# Side-chain swaps in a minibinder against 60S ribosomal protein L30-like

The target is 60S ribosomal protein L30-like, from the obscura subgroup.

Target sequence: MKGNSVNEIVAVASPSTTTRHSTIRMRKREPATSEMEGTNENIAAVVKSGECFLGIRQTLRTLHRGRAKLVIIASNISTAMRIKLEQSAAIAMVEIQYYAGTNKELGIACGKSFRVSSMSITDAGDSDILGPSSADN

Starting binder sequence: DEEEESRISRRKLRTIIKQLERLLKVVPDEELRELLKEIRRLADEDVEKAYEALKEFRDKLRRILQ

The predicted pose of the binder on its target:
Amino acid sequence: MKGNSVNEIVAVASPSTTTRHSTIRMRKREPATSEMEGTNENIAAVVKSGECFLGIRQTLRTLHRGRAKLVIIASNISTAMRIKLEQSAAIAMVEIQYYAGTNKELGIACGKSFRVSSMSITDAGDSDILGPSSADN
Amino acid sequence: DEEEESRISRRKLRTIIKQLERLLKVVPDEELRELLKEIRRLADEDVEKAYEALKEFRDKLRRILQ
């Protein structure tokens, strides 16, 4: 009887061929990407079923008119514009959410080909971006 | 009863308080800083009083920024 069983086991059933190919897919090792995807999903839902206004000028306008319910600011907004938005939001008593991505990424989340440094949300639509609705209770 | 509405209002108040603390680094005002400390304390104890104090903060801030 040949002792080929040892070689055959090593050559045929190599542990490196135990195809854990899909293990990475199950574990989702990029939690920061996961959080941004959740936020992007909410932004897309607002664009689809709610109402929002894009850009610094429109964000300030909606704050001054008392329509804004939430302001979202991209991570690379200029300091001067950030402070201006923070001042206007404080007077309007409106929350600011600081988006982790750049204005390019926020533009893409809104489905736009241009950069969006800030946006205001006036109607959350079907999204959870404002949290559970408490205004209608 | 609206326990969820109250909890959400407390969360929103805490977020706004953090925003105002950040703003006061650029627009320092001792009276506003003391009022914000009181708003922060009230947010943990009585959300309605905290909200009323926040309105007072807003009115004083508006005058400073004019």

All structures and binding effects described here are computed rather than measured.

## 1. Val26 to Ser

Is swapping binder Val26 for Ser predicted to weaken or strengthen association with the target?

Prediction: It strengthens it. Both side chains rest against target Ile83 from the binder's first helix, so contacts alone do not explain the gain. This variant becomes the template, the best design so far, on which further swaps are made.

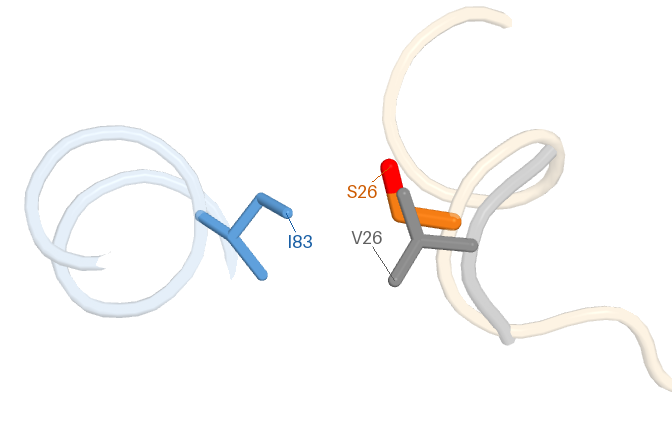
Val26 to Ser beside target Ile83, with the old side chain gray, the new one orange and target residues blue. Here and below, any dashes link polar atoms that lie close in one sampled model; the description keeps to bonds found in a majority of the models.

## 2. Ser9 to Ile

Which is expected to bind more tightly, the Ser9 to Ile variant or the template?

Prediction: The template. Ser9, in a binder loop, grazes target Ala135 and Asp136, while Ile finds no lasting partner. A hydrophobic group may be poorly suited to this polar edge.

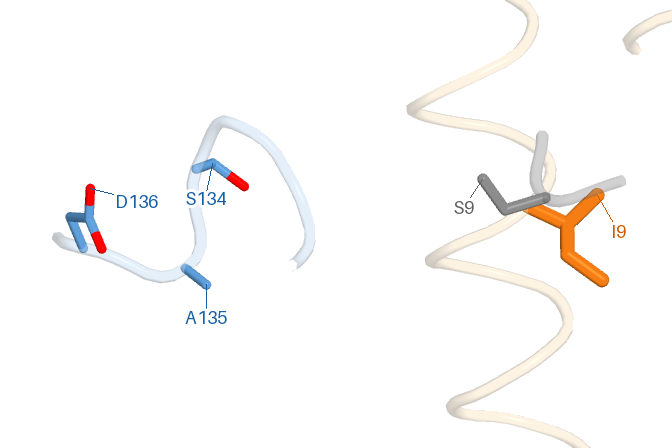
Ser9 to Ile, with target Ser134, Ala135 and Asp136.

## 3. Leu20 to Ala

How does Leu20 to Ala affect the binder's predicted binding strength?

Prediction: It decreases. Leu20 reaches from the first helix to target Ala90, and Ala loses that contact, probably because it is too short. The template keeps Leu.

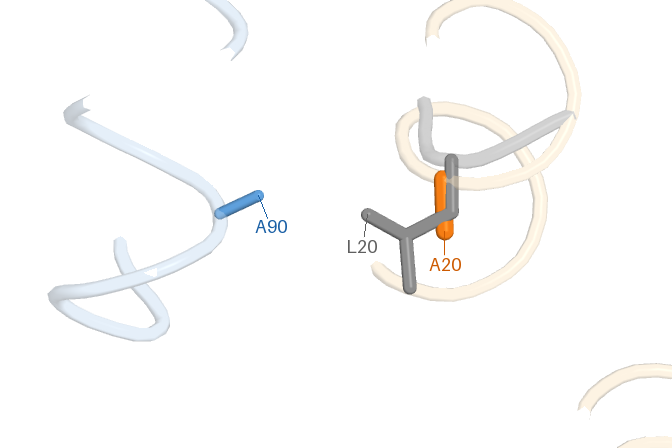
Leu20 to Ala, with target Ala90.

## 4. Ile16 to Leu

Does Ile16 to Leu weaken or strengthen the modelled association?

Prediction: It strengthens it greatly. Ile16, in the first helix, lies against target Met93. Leu instead meets target Glu95, as binder Lys12 now does too. Leu branches farther from the backbone and suits helices better, which may help this stretch settle against the target. This variant becomes the template.

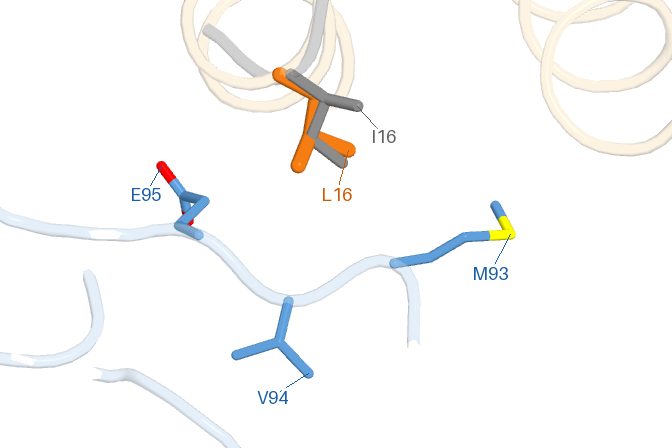
Ile16 to Leu, with target Met93, Val94 and Glu95.

## 5. Gln19 to Phe

Between the Gln19 to Phe variant and the template, which has the tighter predicted binding?

Prediction: The template, by far. From the first helix, Gln19 hydrogen-bonds to the backbone of target Val94 and Ile96 and nestles against Glu95 and Ile96. The variant cannot be placed reliably on the target, plausibly because the bulky ring cannot replace those hydrogen bonds.

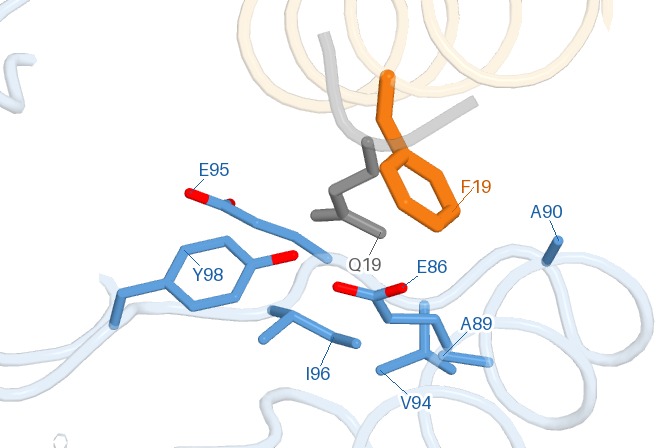
Gln19 to Phe, with target residues including Val94, Glu95 and Ile96.

## 6. Leu20 to Thr

What is the computed effect of Leu20 to Thr on binding strength?

Prediction: It falls sharply, and the swap is dropped. Leu20 covers target Ala90, whereas the Thr variant yields no dependable arrangement of the complex. Like Ala, Thr probably lacks the nonpolar reach needed here, and its polarity and poor fit to helices may add to the cost.

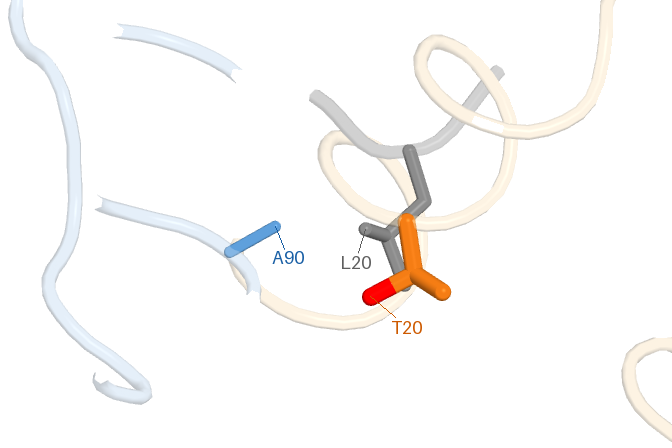
Leu20 to Thr, with target Ala90.

## 7. Arg11 to Asn

Is Arg11 to Asn expected to loosen or tighten the association?

Prediction: It loosens it. Arg11, in the first helix, forms a salt bridge with target Glu95. Short, neutral Asn makes no consistent target contact, suggesting that reach and positive charge are useful here. Arg stays.

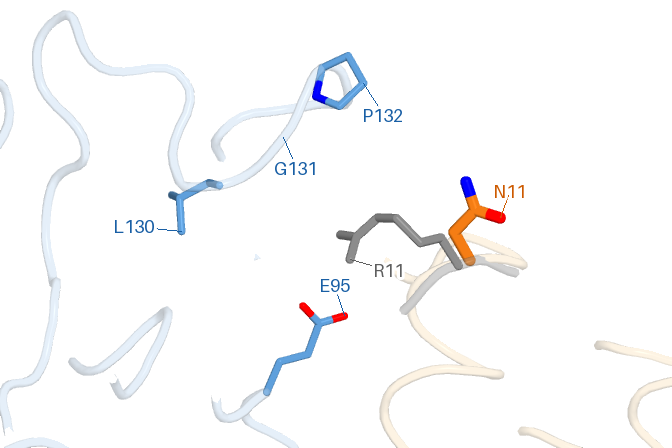
Arg11 to Asn, with target Glu95, Leu130, Gly131 and Pro132.

## 8. Asp29 to Asn

Compare the Asp29 to Asn variant with the template: which is modelled to bind more tightly?

Prediction: The variant, which becomes the template. Neither side chain at this binder loop position holds a target contact, but binder Ser26 gains a hydrogen bond to target Arg82. Removing the negative charge may act indirectly, by adjusting the end of the first helix.

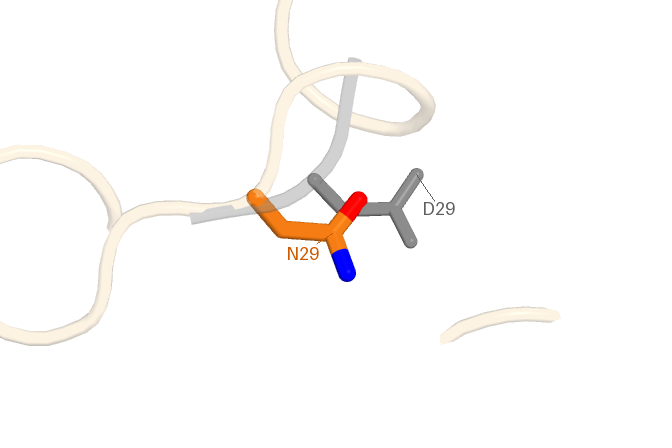
Asp29 to Asn, with no target residue near enough to be drawn.

## 9. Leu54 to Val

Identify the impact of Leu54 to Val on predicted binding strength.

Prediction: It drops steeply, so Leu stays. Leu54, in the third helix, presses against target Met93, which Val only brushes. Binder Lys12 and Leu16 also lose contact with target Glu95, and binder Leu20 with target Ala90. The shorter side chain apparently unsettles the first helix too.

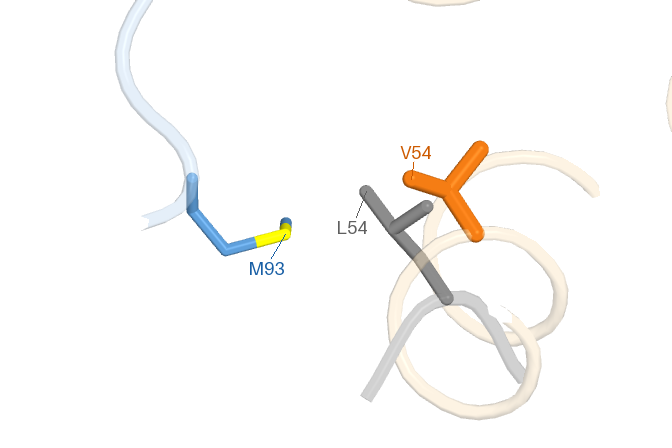
Leu54 to Val, with target Met93.

## 10. Arg62 to Ala

Does Arg62 to Ala weaken or strengthen the computed association?

Prediction: Neither, and the template is unchanged. Both residues touch target Ile91 from the third helix, so Arg's length and charge seem dispensable beside this hydrophobic partner.

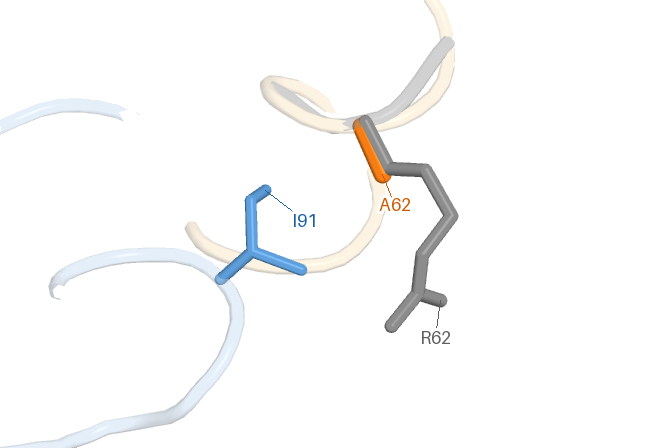
Arg62 to Ala, with target Ile91.

## 11. Val27 to Met

Which is predicted to hold the target more tightly, the Val27 to Met variant or the template?

Prediction: They look equivalent, and Val stays. Val27, in the loop after the first helix, touches target Ile83, while the longer Met meets target Gln87. One contact seems to substitute for the other.

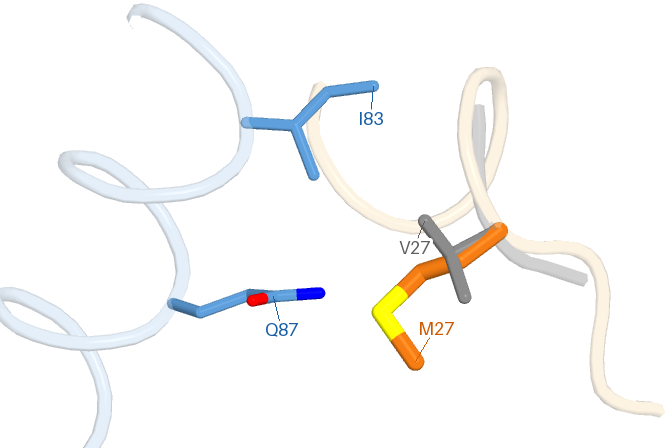
Val27 to Met, with target Ile83 and Gln87.

## 12. Thr15 to Ser

What does Thr15 to Ser do to expected binding strength?

Prediction: It is essentially unaffected, and Thr stays. Both residues sit against target Glu95 from the first helix, and Ser adds a hydrogen bond to it. That bond may bring little because water can already satisfy both partners.

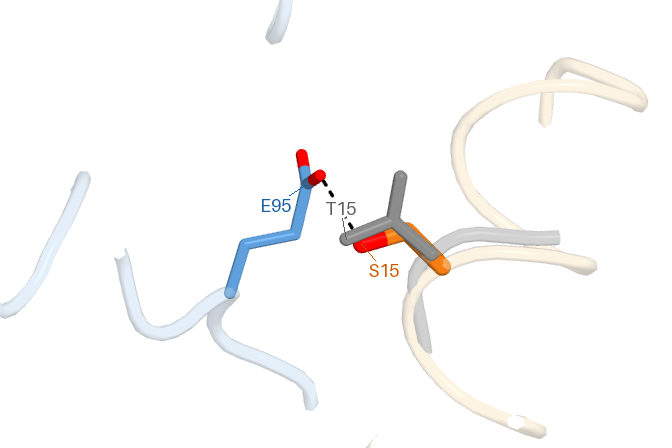
Thr15 to Ser, with target Glu95.

## 13. Arg58 to Gln

Is Arg58 to Gln predicted to weaken or strengthen the association?

Prediction: It weakens it greatly and is discarded. Arg58, in the third helix, lies against target Ile91 and Met93. Gln keeps both contacts and adds a hydrogen bond to the Ile91 backbone, but binder Lys55 loses contact with target Met93. The new bond apparently cannot make up for Arg's length or charge.

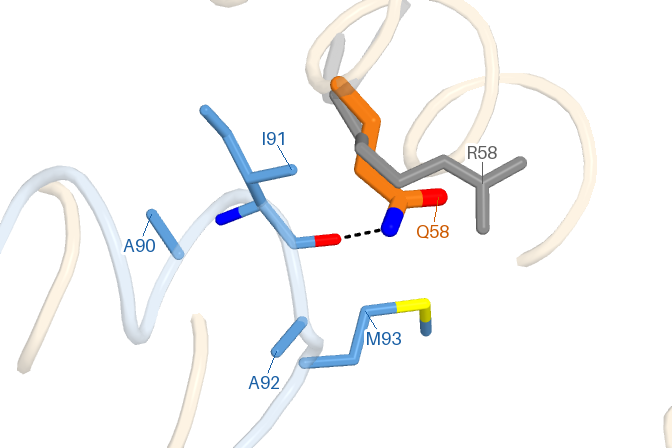
Arg58 to Gln, with target Ala90, Ile91, Ala92 and Met93.

## 14. Leu65 to Tyr

Of the Leu65 to Tyr variant and the template, which is computed to bind more tightly?

Prediction: The template, by a wide margin. Both side chains meet target Gln87 from the end of the third helix, so the contacts leave the loss unexplained. The larger, rigid ring may fit poorly.

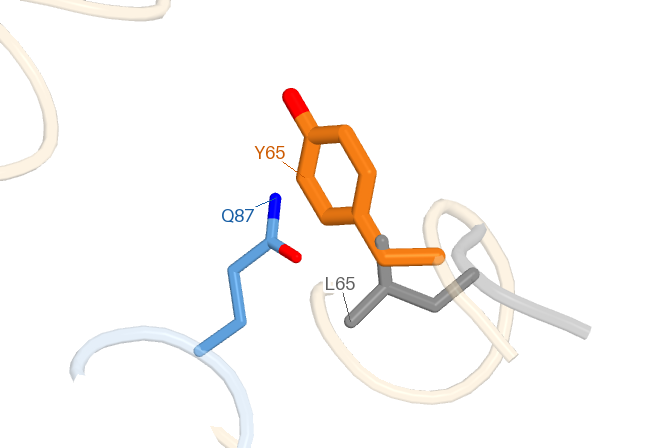
Leu65 to Tyr, with target Gln87.

## 15. Leu61 to Val

How does modelled binding strength respond to Leu61 to Val?

Prediction: It decreases greatly, so Leu stays. Leu61, in the third helix, reaches target Ile91, but Val has no steady hold on the target. The salt bridge from binder Arg11 to target Glu95 also disappears. As at position 54, shortening a Leu seems to disturb the wider interface.

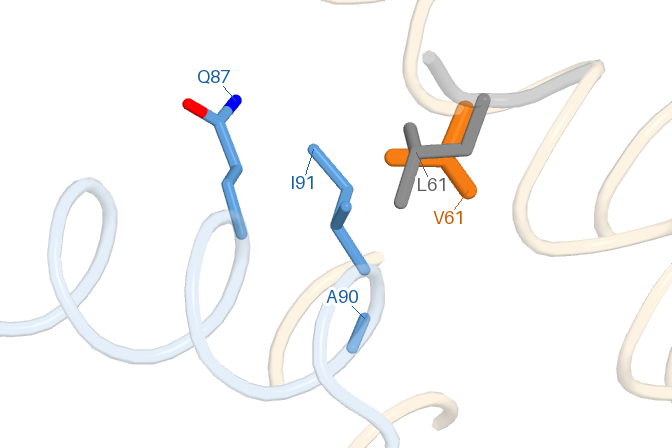
Leu61 to Val, with target Gln87, Ala90 and Ile91.

## 16. Arg58 to Met

Does Arg58 to Met loosen or tighten the predicted association?

Prediction: It loosens it severely, and Arg stays. Met might seem a match for Arg58's hydrophobic partners, target Ile91 and Met93, yet the variant has no reliable placement on the target. Since Gln also fares badly, Arg's full length or charged tip probably matters.

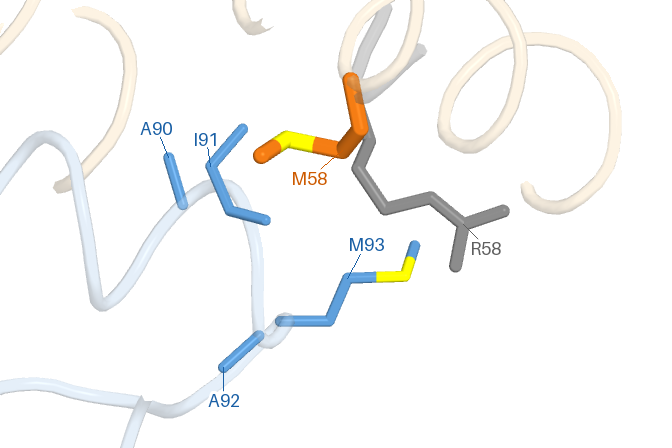
Arg58 to Met, laid onto the template's pose, with target Ala90, Ile91, Ala92 and Met93.

## 17. Leu23 to Gln

Which should bind more tightly in the prediction, the Leu23 to Gln variant or the template?

Prediction: The template, by a long way. Leu23, in the first helix, leans on target Glu86 and Gln87, while the Gln variant's position on the target is uncertain. Leu probably uses the nonpolar stems of those residues, where an amide would be costly to bury.

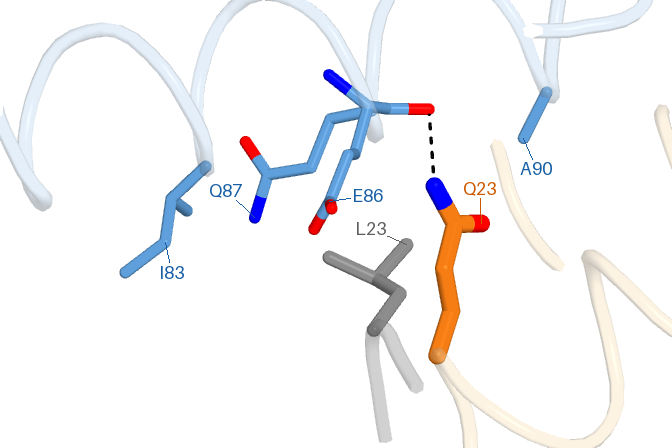
Leu23 to Gln, with target Ile83, Glu86, Gln87 and Ala90.

## 18. Arg14 to Glu

Identify the impact of Arg14 to Glu on computed binding strength.

Prediction: It is about the same, and Arg stays. Neither side chain at this first-helix position engages the target consistently, which probably explains why reversing the charge is tolerated.

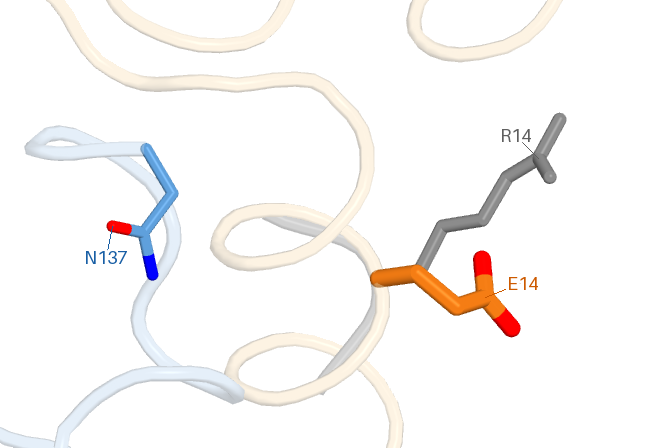
Arg14 to Glu, with target Asn137.

## What this target wants from a binder

The best design carries Val26 to Ser, Ile16 to Leu and Asp29 to Asn. It is predicted to bind far better than the starting binder, with a confidently modelled interface.

Final binder sequence: DEEEESRISRRKLRTLIKQLERLLKSVPNEELRELLKEIRRLADEDVEKAYEALKEFRDKLRRILQ

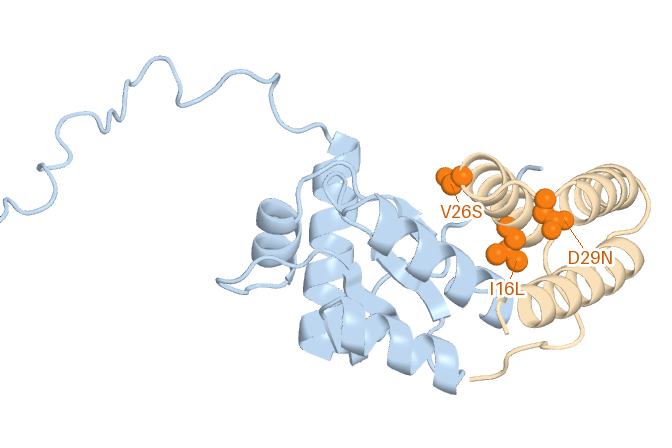
The final complex, with the target pale blue, the binder pale orange and side chains that differ from the start shown as orange spheres.

The predictions favor two binder helices covering the target from Arg82 to Tyr98. Leucines carry much of this interface: binder position 16 against target Met93 and Glu95, 20 against Ala90, 23 against Glu86 and Gln87, 54 against Met93, 61 against Ile91, and 65 against Gln87.

Among polar binder residues, they favor Gln19 for bonding to the backbone of target Val94 and Ile96, Arg11 for pairing with target Glu95, and Arg58 across target Ile91 and Met93. Ser is preferred to Val at binder position 26, near target Arg82 and Ile83, and Asn to Asp at 29. Binder positions 14, 15, 27 and 62 tolerate the swaps tried.

The predictions argue against shortening the binder's leucines at 20, 54 and 61, an amide at 23, aromatic rings at 19 and 65, Ile at 9, and giving up Arg at 11 or 58. An added hydrogen bond is no guarantee of tighter predicted binding, as Ser15 and Gln58 in the binder show.